# Side-chain changes in a minibinder for an NADH:quinone oxidoreductase

The starting design is a helical, 72-residue minibinder that rests two helices against the FMN-dependent NADH:quinone oxidoreductase of Cupriavidus necator.

Target: MNILQIDSSVLGDNSVSRSLTASVVADLVAATPDAKVTVRDLDQDAPAHLSGNLLPVLGGPKEGLSAIQEAELQRTEQWLAEFLAADVLVVGVPQYNFSIPSQLKAWIDRIAQAGRTFKYTENGPVGLAGGKRVIVVSSRGGVRQDANELDLHEKTVDIVFRFLGITDITYVRAHGLAMGPQFREAGLASARTEIAALNDASRLAA

Starting design: GPDDEIARALLKWLRKLRAEVRAASREERRGVAGYLNGLVFFKAYLFLMRVKDPELSREIREQIEAIQALLQ

Backbone model:
Amino acid sequence: MNILQIDSSVLGDNSVSRSLTASVVADLVAATPDAKVTVRDLDQDAPAHLSGNLLPVLGGPKEGLSAIQEAELQRTEQWLAEFLAADVLVVGVPQYNFSIPSQLKAWIDRIAQAGRTFKYTENGPVGLAGGKRVIVVSSRGGVRQDANELDLHEKTVDIVFRFLGITDITYVRAHGLAMGPQFREAGLASARTEIAALNDASRLAA
Amino acid sequence: GPDDEIARALLKWLRKLRAEVRAASREERRGVAGYLNGLVFFKAYLFLMRVKDPELSREIREQIEAIQALLQ
């Protein structure tokens, strides 16, 4: 079983999402002795922002690239290979300014590619990354007002992974982290309960 | 090659999609515009850079532009 851990928090050792992604991965490894873990830290090794100079790397023919574009192609192929090889993704998605971290968006811009992670068919786009499990570690400072709706940062990753053909998406949520110690401990306790539920034998990766 | 096969499938789908969008209500068009413009068509424009047949590429661009006009 190949596990890809993606961290996107900019808070280093103070990050709740990093702590919780590490906990999820540790539990998966304990349940599956042969698991191999790849850690992609998007704060330490951030993808460059999407720009005009990257368009040939992402869509164009691979001839005639500059040295800088060749380096970006090699990085992109590495990120694609990690994504495609993964059976389980554990993705940290802290809420920054209502949305996902910018480094996570830049990673999405690299991995969503026609002919690689999805393809157009005569009946519309079809994802090529099916059969993967995604566990989203969602964190935010406030509390959720509507439990039936996804937050914008969750909606963003949900639509992307669904477009790529992934339907097994589970959310671990740590909310209220900036509302004082009582709310913070309640949010962490709730997240830990959700993490414990992931190790139910009936939910082993298929 | 495999890119041109994907491109032909894309063109067939876009022709069907154009008809569906033309028949759709304003509310239905608004409901899909973000998904189509922000994800599906952006990635299609990048993919077209790999399509070697210039007539196929032109036809695909024309269909996308026509659909985008309907979505406004």
């Amino acid at each position: 079983m190949n596990i890809l851990q993606i961290d996107s928090s900019v808070l280093g050792d103070n990050s709740v999402s990093r702590s919780l992604t590490a906990s999820v991965v540790a539990d998966l490894v304990a349940a599956t002795p042969d698991a191999k873990v790849t850690v992609r830290d998007l704060d330490q090794d951030a993808p460059a922002h999407l720009s005009g100079n990257l368009l040939p790397v992402l869509g164009g023919p691979k001839e005639g690239l500059s040295a800088i574009q060749e380096a970006e192609l090699q990085r992109t192929e590495q990120w694609l290979a990690e994504f495609l090889a993964a059976d389980v993704l554990v993705v940290g998605v802290p809420q920054y300014n209502f949305s996902i971290p910018s480094q996570l968006k830049a990673w999405i811009d690299r991995i969503a590619q026609a002919g690689r992670t999805f393809k157009y068919t005569e009946n519309g786009p079809v994802g090529l990354a099916g059969g993967k499990r995604v566990i989203v570690v969602s964190s935010r400072g406030g509390v959720r007002q509507d439990a039936n709706e996804l937050d914008l940062h969750e909606k963003t990753v949900d639509i992307v992974f669904r477009f790529l053909g992934i339907t097994d998406i589970t959310y671990v949520r740590a909310h209220g982290l900036a509302m004082g110690p009582q709310f913070r401990e309640a949010g962490l306790a709730s997240a830990r309960t959700e993490i414990a539920a992931l190790n139910d034998a009936s939910r082993l990766a298929a | 090659g495999p890119d041109d096969e994907i491109a032909r499938a894309l063109l067939k789908w876009l022709r069907k999609l154009r008809a569906e969008v033309r028949a759709a209500s304003r509310e239905e068009r608004r409901g899909v515009a973000g998904y189509l413009n922000g994800l599906v068509f952006f990635k299609a424009y990048l993919f077209l850079m790999r399509v070697k047949d210039p007539e196929l590429s032109r036809e695909i661009r024309e269909q996308i532009e026509a659909i985008q006009a309907l979505l406004q």

Binder helix 1 follows the target's strand-and-loop segment from Y120 to P125. Helix 2 also meets target Y120 and extends across A112, A114, F163 and the stretch from L50 to G60.

All structures and outcomes here are computed predictions, untested by experiment. Each candidate is made from and compared with the reference, the best design so far.

## K43M

Binder K43 touches target A112 and F118 and hydrogen-bonds to the backbone of D109 and A112. What does K43M do to affinity?

Prediction: Leaves it about unchanged. Methionine still touches target A112 and F118, so the lost hydrogen bonds appear dispensable.

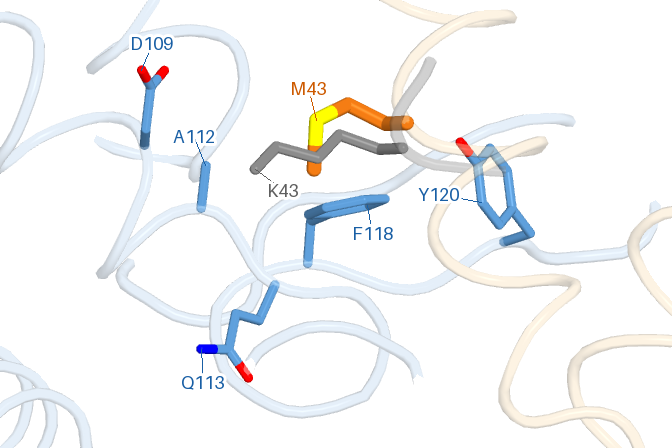
K43M, with the old side chain gray, the new one orange, and target residues including D109, A112 and F118 blue. Throughout, dashed lines are the polar contacts of just the one model drawn; only those that persist from model to model count as bonds in the text.

## F42P

Binder F42 rests against target L50. What would you expect from F42P?

Prediction: Expect much weaker binding. The binder cannot be placed reliably, probably because proline disturbs helix 2 and removes a hydrophobic contact.

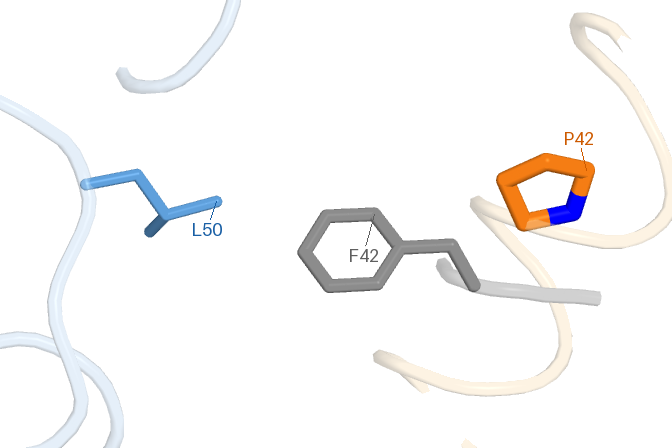
F42P beside target L50.

## M49L/L56V

Binder M49 touches target L55, P56, G59 and G60, while binder L56, in helix 3, makes no lasting target contact. Does M49L/L56V improve, impair or maintain binding?

Prediction: Likely maintains it. L49 keeps only target L55 and G59, and V56 stays off the interface, suggesting that methionine's reach adds little.

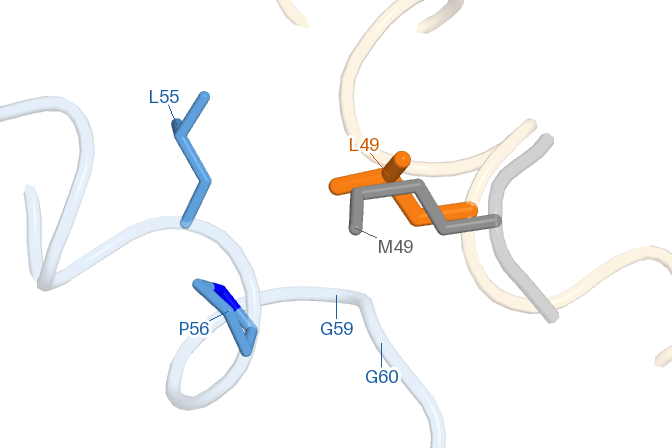
M49L with target L55, P56, G59 and G60.

## F47Y

Binder F47, in helix 2, lies against target A114. What does F47Y do to affinity?

Prediction: Lowers it. Tyrosine retains that contact, so the contacts leave the loss unexplained. Its hydroxyl may lack room or a polar partner.

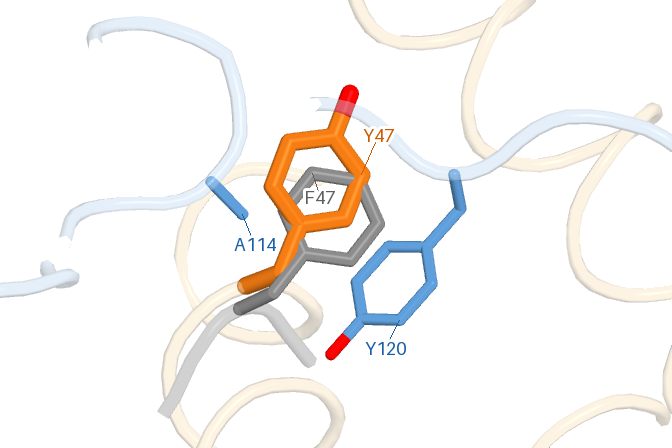
F47Y near target A114 and Y120.

## L46V

Binder L46 meets L55 in a target helix. What would you expect from L46V?

Prediction: Expect roughly unchanged binding. Valine meets target L58 instead, apparently an even trade of hydrophobic partners.

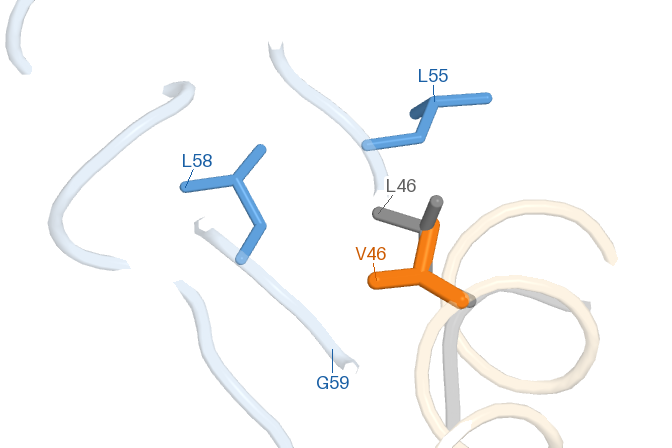
L46V with target L55, L58 and G59.

## F47W

Does F47W, which enlarges the binder's ring beside target A114, improve, impair or maintain binding?

Prediction: Likely impairs it. Tryptophan touches target A114 and G115, but binder R50 loses its hydrogen bond to A114, and binder V40 and M49 lose contacts too. The bulk may displace helix 2.

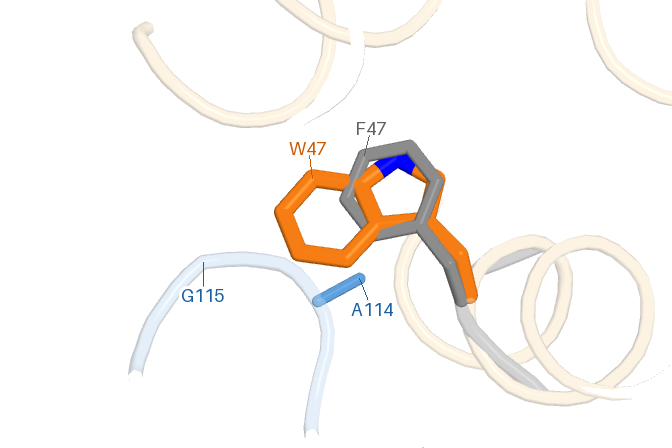
F47W beside target A114 and G115.

## L10D/F42W

Binder L10 leans on target Y120, and binder F42 on target L50. What does L10D/F42W do to affinity?

Prediction: Lowers it sharply. No dependable binding arrangement emerges. Burying aspartate's charge, crowding by tryptophan, or both could be responsible.

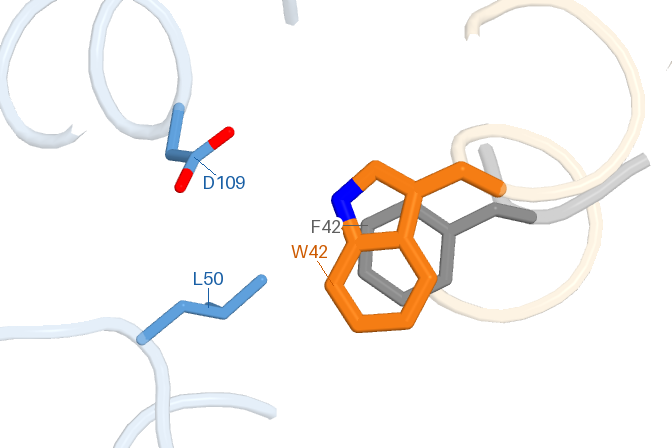
F42W near target L50 and D109.

## F47I

What would you expect from F47I, which puts a branched aliphatic side chain at the binder's contact with target A114?

Prediction: Expect much weaker binding. The binder's placement becomes uncertain. Isoleucine branches next to the backbone, which may fit poorly here despite its hydrophobicity.

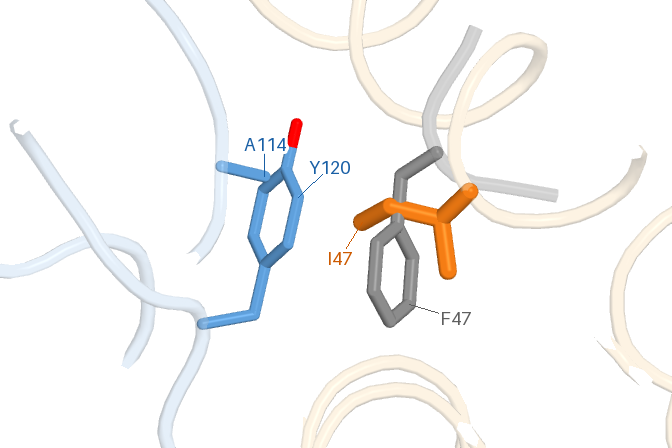
F47I with target A114 and Y120.

## F47M

F47M replaces the same ring against target A114 with a flexible chain. Does it improve, impair or maintain binding?

Prediction: Likely maintains it. Methionine reaches target A114 and Y120. Shape seems to matter more than aromaticity: nonpolar, moderately sized and unbranched near the backbone.

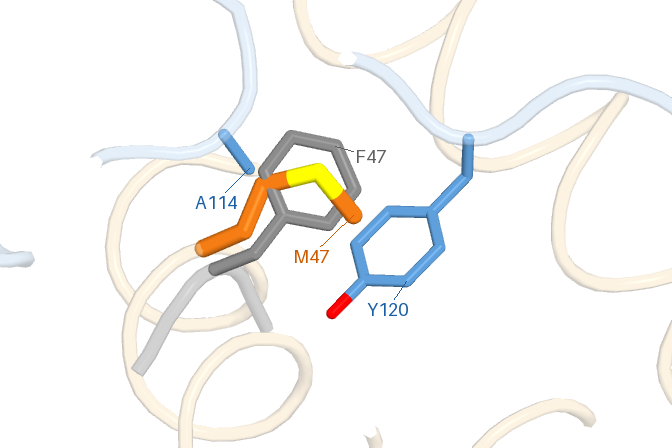
F47M beside target A114 and Y120.

## L39P/F42D

Binder L39 contacts target F163, and binder F42 contacts target L50. What does L39P/F42D do to affinity?

Prediction: Lowers it greatly. The complex has no reliable geometry. Proline may distort helix 2 and aspartate may suit a hydrophobic neighbor badly, but their effects cannot be separated.

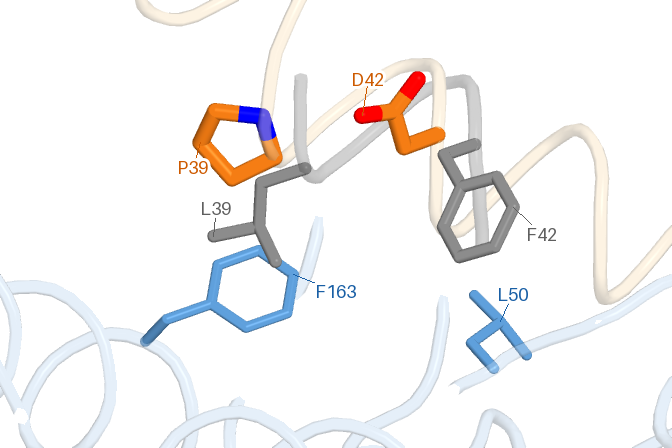
L39P/F42D with target L50 and F163.

## K43W/M49H

Binder K43 engages target D109, A112 and F118, while binder M49 spans target L55, P56, G59 and G60. What would you expect from K43W/M49H?

Prediction: Expect similar binding. Tryptophan keeps lysine's partners without the hydrogen bonds. Histidine touches only target L55 and hydrogen-bonds to its backbone. Both positions seem accommodating.

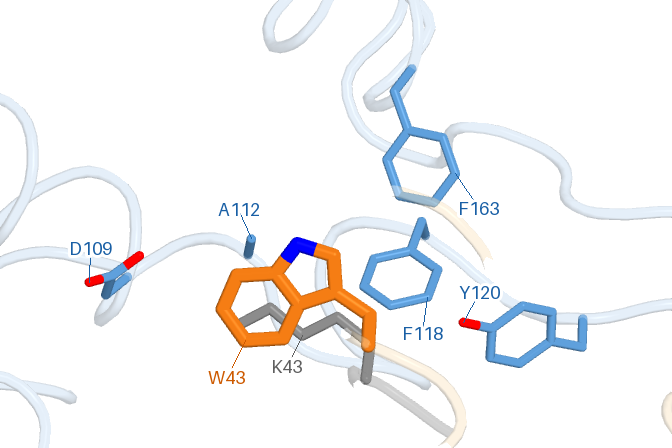
K43W among target D109, A112, F118, Y120 and F163.

## L10Y

Binder L10, in helix 1, sits against target Y120. Does L10Y improve, impair or maintain binding?

Prediction: Likely impairs it severely. Tyrosine still touches target Y120, and binder K43 and F47 gain contacts with that residue, while binder K12 loses packing against target E122. These shifts hardly explain so large a loss, though the ring may strain the fit.

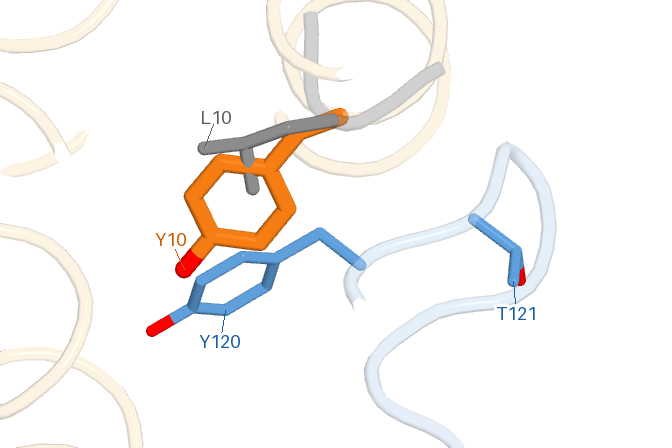
L10Y beside target Y120 and T121.

## K16Y

Binder K16 hydrogen-bonds to target N123 and the backbone of E122. What does K16Y do to affinity?

Prediction: Leaves it much the same. Tyrosine finds no consistent partner, suggesting that these bonds to the loop contribute little.

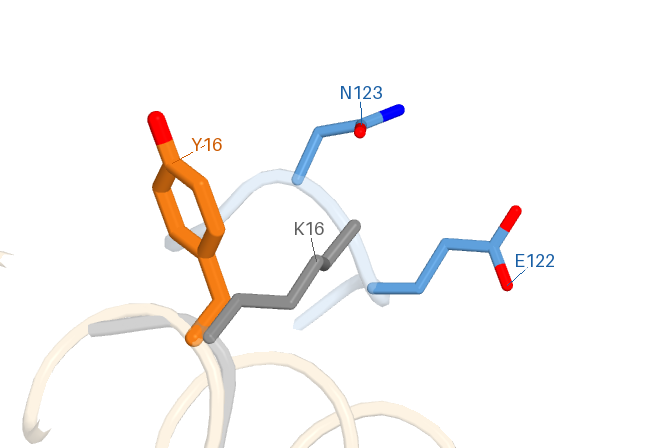
K16Y near target E122 and N123.

## W13R

Binder W13 covers target E122 through P125. What would you expect from W13R?

Prediction: Expect far weaker binding. No convincing bound position remains. Flexible, charged arginine probably cannot replace the broad surface that tryptophan offers this loop.

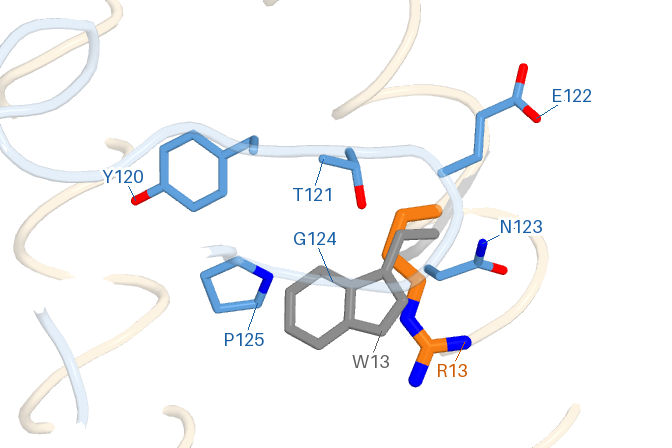
W13R alongside target Y120 through P125.

## M49E

Does M49E, which brings a charge to the binder's contact with target L55, P56, G59 and G60, improve, impair or maintain binding?

Prediction: Likely maintains it. Glutamate trades those contacts for a salt bridge with target K62, while binder K12 loses its bridge to target E122. Gains and losses may cancel.

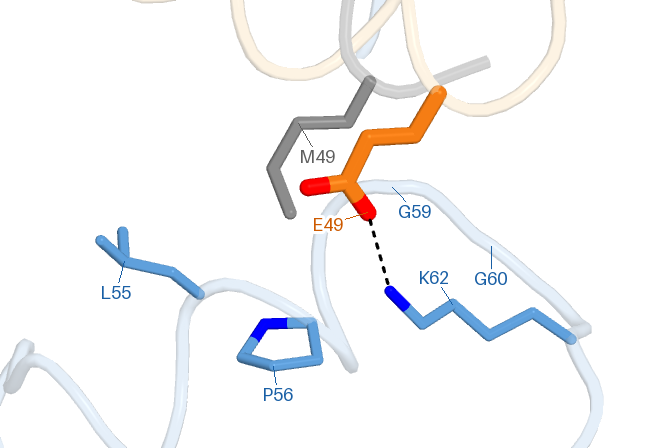
M49E with target L55, P56, G59, G60 and K62.

## I6E

Binder I6, early in helix 1, touches target Y120. What does I6E do to affinity?

Prediction: Raises it. Glutamate lies against target K119 and Y120 and hydrogen-bonds to the Y120 backbone, plausibly anchoring the helix to the strand. Binder F47 also gains contact with Y120. This candidate replaces the starting design as the reference, carrying I6E forward.

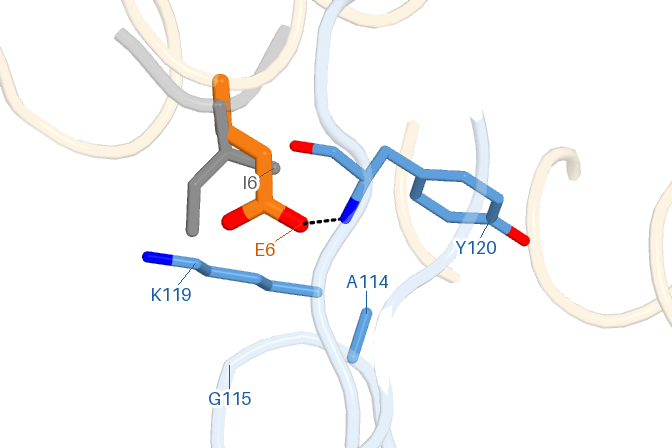
I6E near target A114, G115, K119 and Y120.

## F42P/M49L

Binder F42 meets target L50, and binder M49 meets target L55, P56, G59 and G60. What would you expect from adding F42P/M49L to the reference?

Prediction: Expect weaker binding. P42 loses steady contact, and L49 retains only target L55. Proline is the likelier cause, since F42P alone harms the starting design whereas M49L/L56V is tolerated. The reference stays.

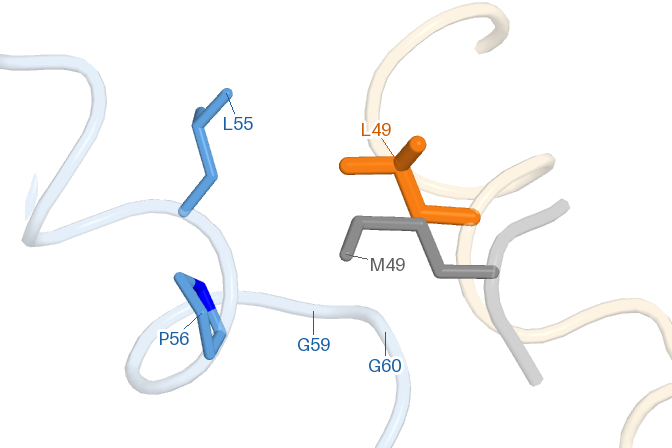
M49L beside target L55, P56, G59 and G60.

## L39V/L46I

Binder L39 touches target F163, and binder L46 touches target L55. Does L39V/L46I improve, impair or maintain binding?

Prediction: Likely improves it. V39 keeps target F163, and I46 reaches target L55, L58 and G59. Binder F42 gains target L55 and binder R50 gains target P61, although binder M49 loses target G59. A closer fit to this helix and loop may explain the gain, but neither change can be credited alone. Both enter the reference.

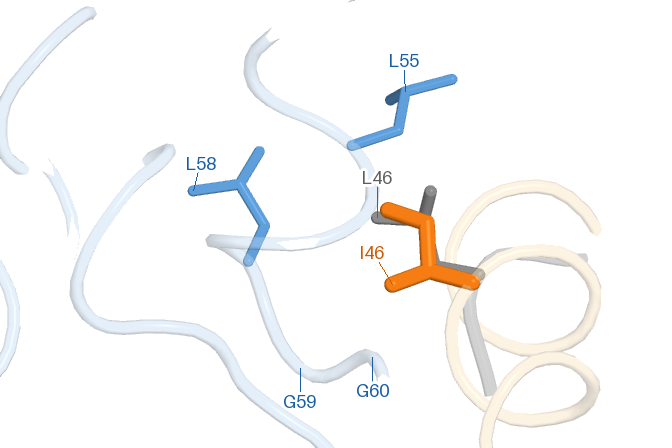
L46I with target L55, L58, G59 and G60.

## I6E/L39V/L46I

The best design overall carries I6E/L39V/L46I and is predicted to bind far better than the starting design.

Final design: GPDDEEARALLKWLRKLRAEVRAASREERRGVAGYLNGVVFFKAYIFLMRVKDPELSREIREQIEAIQALLQ

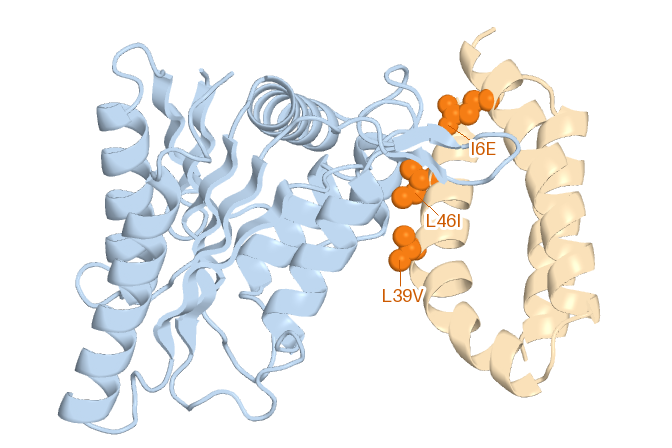
The final complex, with the target pale blue, the binder pale orange, and the side chains changed by I6E/L39V/L46I as orange spheres.

## What this target wants from a binder

The predictions favor surrounding target Y120 and covering the adjoining loop. On binder helix 1, that means glutamate at 6 to bond with the target backbone, leucine at 10 and a broad tryptophan at 13. On helix 2, the backbones of V40 and A44 hydrogen-bond to target Y120, and position 47 suits phenylalanine or methionine.

Toward target L50 through P61, the favored binder offers F42 and I46 for hydrophobic contact and R50 for backbone hydrogen bonds. I46 is favored together with V39, which meets target F163. Binder positions 16, 43 and 49 tolerate the replacements tried, with no predicted gain.

The predictions argue against proline in the contact region of helix 2, tyrosine at 10, arginine at 13, and tyrosine, tryptophan or isoleucine at 47. Aspartate at 10 or 42 is also suspect, though each appears only alongside another change.